# A minibinder for the leucine-bearing loop of a fungal protease inhibitor

A leucine sat in a loop of the target, a serine protease inhibitor from Agaricales, with an arginine close by on either side. A neighbouring loop added a second leucine, an isoleucine and a glutamate to the site. The binder facing it was a helical protein of 76 residues. Nothing was tested at the bench: all structures and effects on binding came from a model.

Target sequence: MSLESGPYTIRNGGRAIGRAQREDRSLRPKGVFVLPPDVEPPVFDIEKLDSGNYTIKAKGAPTTQINNLVFALLIEEERAEKWQIVHIPQHGRHKYIIQANDQVNGWVAPEDPEQQILSRPLIIFPSEPPQYPPNEIFEIIPVYN

Starting binder sequence: SFRYLKIVKKLSRENLKKVLKYLDIYFNSEGDGDREDFAESLVSVLKSMGAEVEESEFTSDEDLKEFKNEVIEELQ

Predicted complex (target, then binder):
């Protein structure tokens, strides 16, 4: 089932994902991280495009990949990635992988907290249906208002 | 308010709104100050929008606040 446009939280292994609570005041790209366990899960705005790809915005800034890391762009927003968000029900309800448009890289959550989400080639275990390592699986949950 | 008039008059209404957004990020951030890095980025953005500007025009938070006020005034 494809996601509708709207607000969501994103988790990996129960760990919230998002921009840091404290960021410098520059306009440089801002990292997207595995957050500490007691941080309020931030809300991402996910918009489905006509192509079927998605923009994923953190605090209003669209995300992209730069040097194998996931960043939110405060300027030059036209360079934002148009992510593919693929439902993987074999891993559970609300479970997804997030891939770049190039279909080579995707989101990978590092083991340690406060480390930045990677964008690197995904590992796919060949089976029917395919299986993914836990650090590539994201739980994307609608925020109801 | 006229110090930055040459800059604000070069900017489209759409670009003025973007610049205001960036200035709001700076002043509403809870992080440590990084005015030099912000000013470097702001100048780069302003140049890409067609304005003639140098980092030396933004050497304090007071400069940035004055600029923000002139952007707001131009948008009204």
């Amino acid at each position: 089932m494809s996601l509708e446009s709207g607000p969501y939280t994103i988790r990996n292994g129960g760990r919230a994902i998002g921009r840091a609570q404290r960021e410098d005041r520059s306009l440089r790209p801002k990292g997207v991280f595995v957050l500490p366990p007691d941080v309020e899960p931030p809300v991402f705005d996910i918009e489905k495009l006509d192509s079927g790809n998605y923009t994923i915005k953190a605090k209003g800034a669209p995300t992209t990949q730069i040097n194998n890391l996931v960043f939110a762009l405060l300027i030059e927003e036209e360079r934002a990635e148009k992510w593919q968000i693929v439902h993987i029900p074999q891993h559970g309800r609300h479970k997804y992988i997030i891939q770049a448009n190039d279909q080579v890289n995707g989101w990978v959550a590092p083991e340690d907290p406060e480390q930045q989400i990677l964008s690197r080639p995904l590992i796919i275990f060949p089976s029917e249906p395919p299986q993914y390592p836990p650090n590539e699986i994201f739980e994307i949950i609608p925020v109801y208002n | 308010s006229f110090r930055y008039l040459k800059i604000v008059k070069k900017l489209s209404r759409e670009n003025l709104k973007k610049v205001l957004k960036y200035l709001d990020i700076y002043f509403n951030s809870e992080g440590d100050g990084d005015r030099e890095d912000f000013a470097e980025s702001l100048v780069s953005v302003l140049k890409s929008m067609g304005a003639e500007v140098e980092e030396s025009e933004f050497t304090s938070d007071e400069d940035l606040k004055e600029f923000k006020n002139e952007v707001i005034e131009e948008l009204q």

Initially, the binder's Tyr22, Phe38 and Ser41 surrounded that first leucine, the target's Leu27. The binder's Tyr26, Ser29 and Asp61 met target Arg25, and its Asp37 met target Arg28. All substitutions were in the binder, and each mutant was compared with the parent, the best design up to that point.

## Leu27 and its surroundings

With F38L, predicted binding suffered badly. Phe38, on the binder's third helix, had rested against target Leu27, and with leucine there the model could not place the binder reliably. Both side chains are hydrophobic, so the loss suggested a need for the ring's size or flat shape.

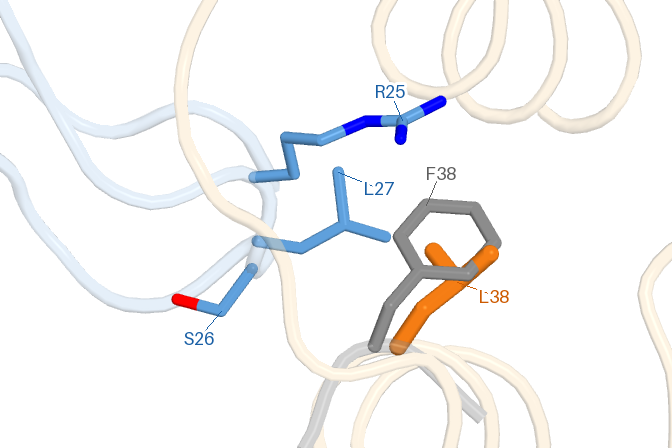
F38L beside target Arg25, Ser26 and Leu27, with the old side chain gray, the new one orange and the target's residues blue. Dashes in these pictures mark polar contacts in a single prediction; the discussion ignores those that don't recur across predictions.

Against the target, the S29A, V45L mutant was predicted to perform far worse than the parent. The binder's Ser29, in a loop, had touched target Arg25, while Val45, on the third helix, had touched target Ile75. No dependable complex emerged, and the lost hydroxyl could not be separated from the added bulk as a cause.

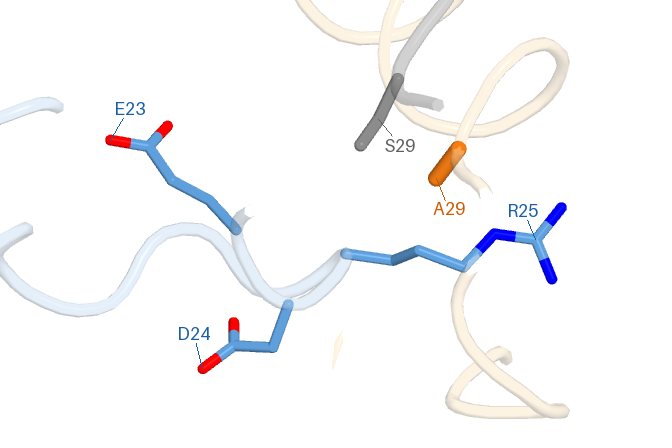
S29A beside target Glu23, Asp24 and Arg25.

Relative to the parent, Y22R greatly weakened the modelled association. Tyr22, on the binder's second helix, had lain across target Leu27 and Ile75. Arginine left the docking uncertain, probably because a flexible, charged side chain was a poor cover for that nonpolar surface.

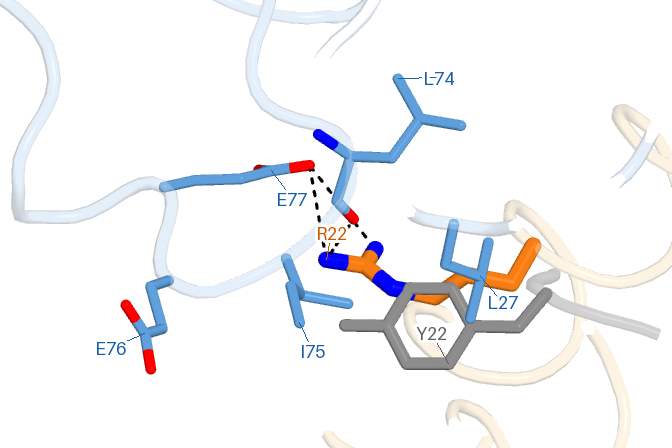
Y22R beside target Leu27, Leu74, Ile75, Glu76 and Glu77.

Given I25N and F38L together, the binder was expected to bind far worse. Its Ile25, on the second helix, had made a hydrophobic contact with target Leu74, and Phe38 with target Leu27. The mutant found no convincing position. Since F38L had been enough for that alone, little could be learned about the polar asparagine.

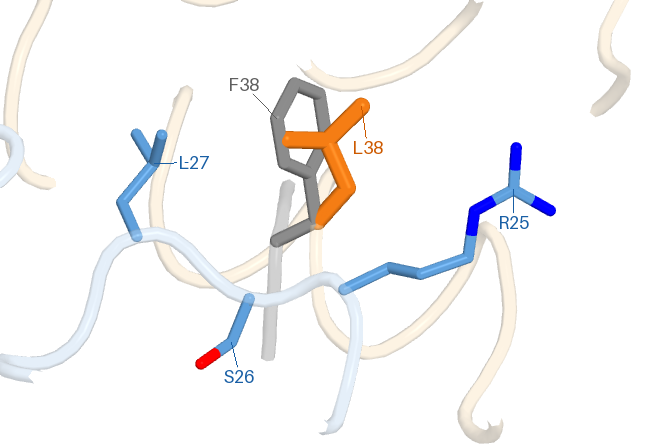
F38L beside target Arg25, Ser26 and Leu27.

The Y22M, Y26Q mutant showed sharply reduced predicted binding. It removed both the ring covering target Leu27 and Ile75 and the one that leaned on and hydrogen-bonded to target Arg25. Methionine preserved hydrophobicity and glutamine the capacity for hydrogen bonding, yet no reliable arrangement resulted. Either substitution could have been responsible.

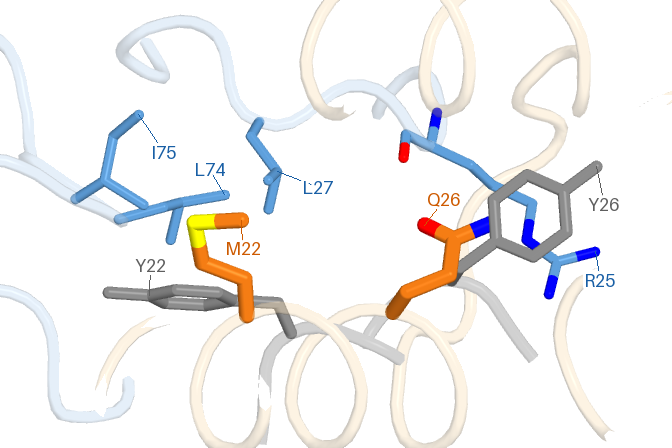
Y22M and Y26Q beside target Arg25, Leu27, Leu74 and Ile75.

As for F38M, computed binding fell steeply. Phenylalanine's contact with target Leu27 again gave way to an uncertain complex. Methionine can bend to fit many pockets, so this strengthened the inference that the position needed a ring.

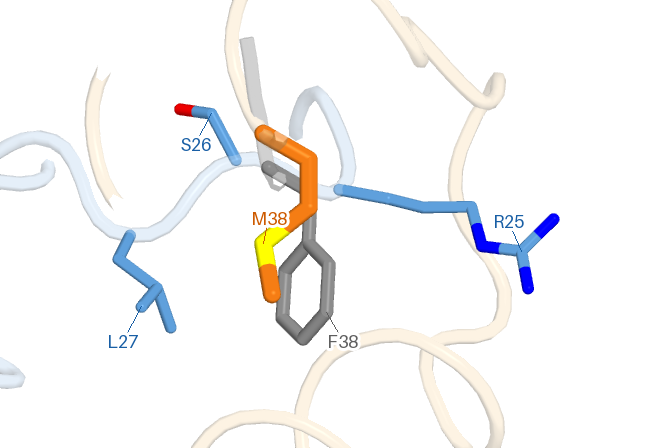
F38M beside target Arg25, Ser26 and Leu27.

## Charged and nonpolar neighbours across both loops

The D37A, D61E mutant performed on par with the parent in the predictions, and the parent was retained. Asp37, on the binder's third helix, had formed a salt bridge with target Arg28, and Asp61, on the fourth, another with target Arg25. Ala37 only grazed target Ser26 and Arg28, Glu61 scarcely met Arg25, and the binder's Tyr26 lost a hydrogen bond to Arg25. These links seemed dispensable here, perhaps because water competes well for exposed charges.

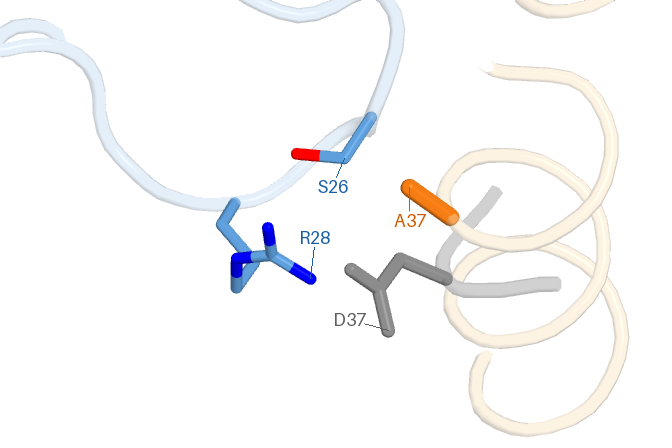
D37A beside target Ser26 and Arg28.

Together, Y22D and D37S severely weakened the predicted association. The tyrosine had covered target Leu27 and Ile75, and the aspartate had paired with target Arg28; without them the binder had no clear placement. Because the previous mutant had tolerated losing that salt bridge, the short, charged Asp22 was the likelier cause, though this was not isolated.

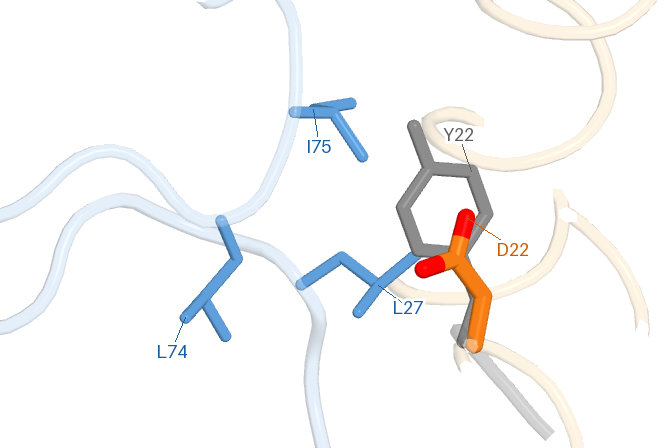
Y22D beside target Leu27, Leu74 and Ile75.

With S44K, the binder was expected to bind the target better, and this mutant became the parent. Ser44, on the third helix, had made no lasting contact, whereas the longer lysine lay against target Glu76 and formed a salt bridge with it. Reaching an unpartnered negative charge plausibly explained the gain.

Other contacts shifted too. The binder's Tyr22 gained a hydrogen bond to the backbone of target Leu74, Ile25 touched target Arg25, and Asp32 made a backbone-to-backbone hydrogen bond with Arg25. Its Asp34 no longer sat close to the like charge of target Asp24, while Arg25 lost a hydrogen bond from Tyr26 and the salt bridge with Asp61.

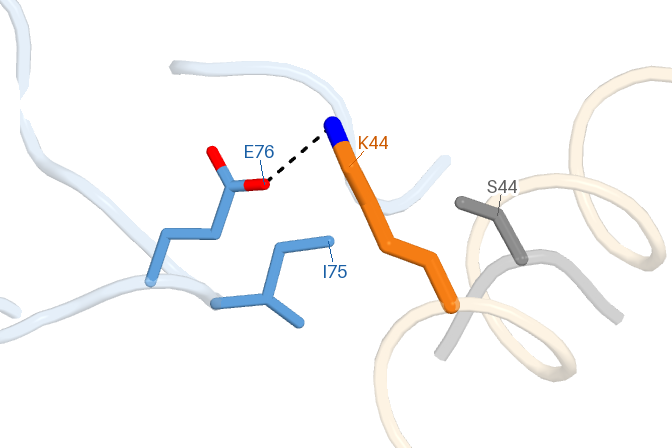
S44K beside target Ile75 and Glu76.

The Y26V, D37Q mutant showed much poorer predicted binding than this new parent. The binder's Tyr26 had lain against target Arg25, with a backbone hydrogen bond to it, and Asp37 had paired with target Arg28. The model settled on no trustworthy complex. Both mutants lacking Tyr26 had fared badly, hinting that its ring supported the arginine, but each carried a second substitution.

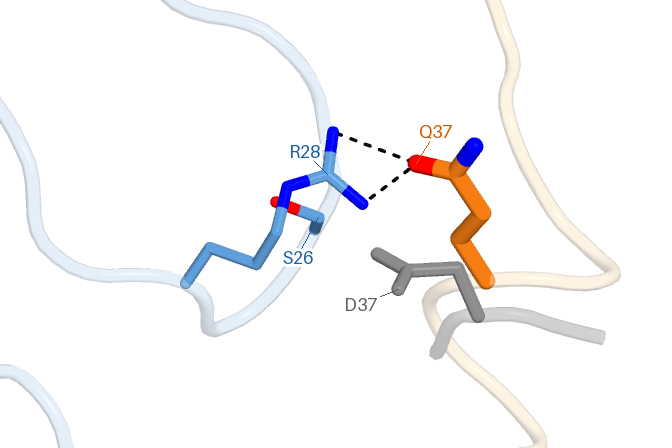
D37Q beside target Ser26 and Arg28.

In the case of Y22W, modelled binding suffered heavily. Tryptophan kept tyrosine's contacts with target Leu27 and Ile75 and its hydrogen bond to the Leu74 backbone, but no longer nestled against Leu74. The binder's Ile25 and Asp32 lost their links to target Arg25, and Lys44 its salt bridge to target Glu76. The larger ring may have displaced the binder; taken with the earlier mutants, this suggested a space closely suited to tyrosine.

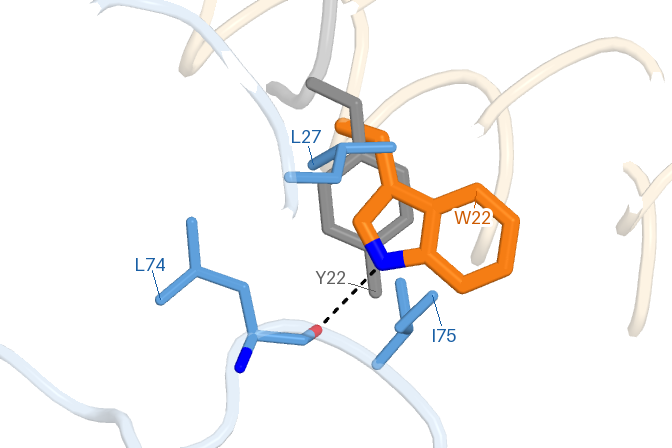
Y22W beside target Leu27, Leu74 and Ile75.

## The stretch from Asp24 to Arg28

The G31A, S41D mutant was predicted to outperform the parent and replaced it. In the binder's loop, Gly31 had only brushed target Glu23, Asp24 and Arg25, whereas alanine rested on Arg25. On the third helix, Ser41 had simply touched target Leu27. Aspartate contacted Leu27 and Arg28, hydrogen-bonded to the backbone of both, and formed a salt bridge with Arg28. A carboxylate suits such a spot because it can accept bonds from backbone amides while balancing a positive charge, although neither substitution was tested alone.

The binder's Tyr26 regained its hydrogen bond to target Arg25, and Asp34 returned to target Asp24. The new contacts that Tyr22, Ile25 and Asp32 had made with S44K were lost.

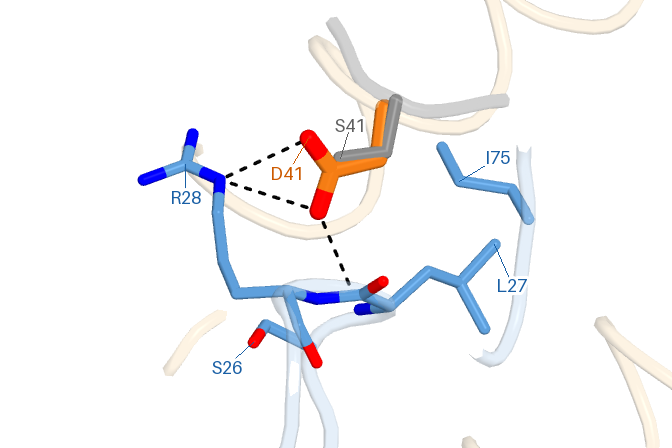
S41D beside target Ser26, Leu27, Arg28 and Ile75.

Relative to this parent, D34G with F38H left the computed association about the same and was not kept. The binder's loop residue Asp34 had touched target Asp24 and Arg25 and hydrogen-bonded to the Arg25 backbone; glycine hardly reached Arg25. Phe38 had contacted target Ser26 and Leu27, while histidine stayed on Leu27 and bonded to the Arg25 backbone itself. Its tolerance in this pairing fitted the idea that a flat ring mattered.

Elsewhere, the binder's Lys21 paired with target Glu77 and Ile25 met target Leu27 and Leu74, perhaps offsetting the loss of a Tyr26 hydrogen bond and the Lys44 salt bridge.

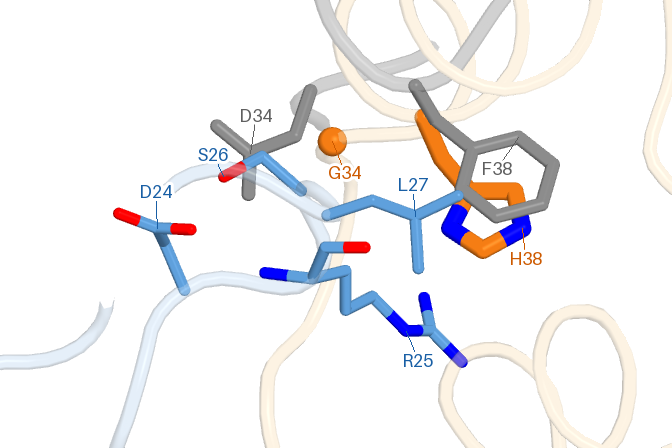
F38H and D34G beside target Asp24, Arg25, Ser26 and Leu27.

Given F38L, the current parent was expected to bind far worse. With the ring gone from target Ser26 and Leu27, the binder once more lacked a credible placement. The substitutions accumulated since the start had not made up for it.

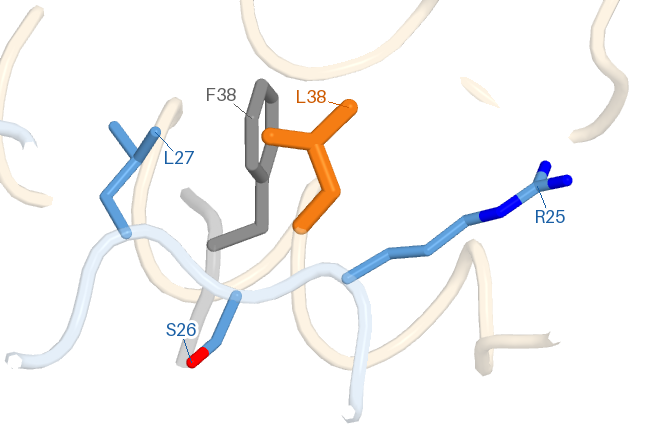
F38L beside target Arg25, Ser26 and Leu27.

The G33D, D34G mutant showed essentially unchanged predicted binding, so the parent stayed. Asp33 kept glycine's backbone hydrogen bond to target Arg25, added one between the two backbones, and formed a salt bridge with target Arg22. Gly34 gave up aspartate's contacts and only skimmed target Asp24, Arg25 and Ser26. The binder's Ala31 reached Asp24 and Asp32 bonded to Arg25, but Tyr26 lost its backbone bond and Asp37 now lay near the like-charged Asp24. Gains and losses apparently cancelled.

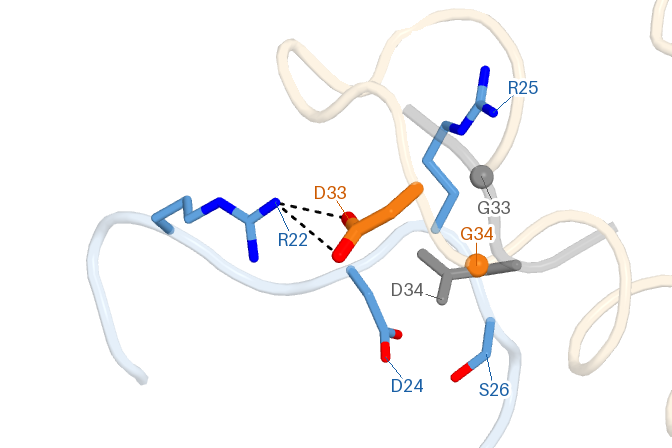
G33D and D34G beside target Arg22, Asp24, Arg25 and Ser26.

With S29T, predicted binding suffered, and the substitution was discarded. Threonine touched target Arg25 just as serine had. The binder's Phe38 also came to touch Arg25 and Asp34 moved away from target Asp24's charge, but Lys44 lost its salt bridge to target Glu76. The extra methyl may have nudged the binder, though the local contacts did not explain the decline.

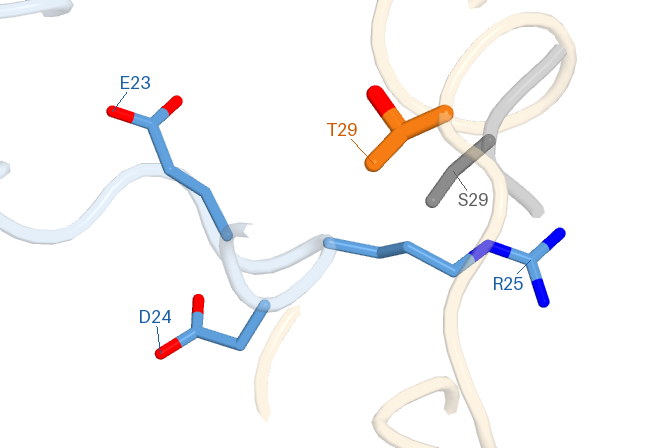
S29T beside target Glu23, Asp24 and Arg25.

## The whole interface

The best design carried G31A, S41D and S44K. It was predicted to bind far better than the starting binder, with a confidently modelled interface.

Final binder sequence: SFRYLKIVKKLSRENLKKVLKYLDIYFNSEADGDREDFAEDLVKVLKSMGAEVEESEFTSDEDLKEFKNEVIEELQ

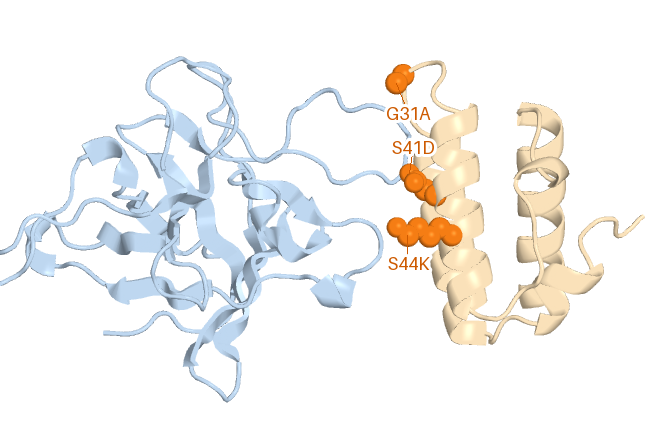
The final complex, with the target pale blue, the binder pale orange and the side chains that differ from the start as orange spheres.

The predictions favored rings around target Leu27: tyrosine at binder position 22, which also covered target Ile75, and phenylalanine at 38, where histidine was tolerated alongside D34G. At the charged margins they favored a lysine at 44 for target Glu76 and, as a pair, an aspartate at 41 for target Arg28 and the loop backbone with an alanine at 31 against target Arg25. Serine was preferred to threonine at 29. Tyr26 against Arg25 and Val45 against Ile75 appeared worth keeping, although neither was changed alone.

The binder's Asp34, Asp37 and Asp61 looked more negotiable, each having been replaced in a double mutant without predicted cost. What the predictions argued against most was leucine or methionine at 38, and a charged or bulkier side chain at 22.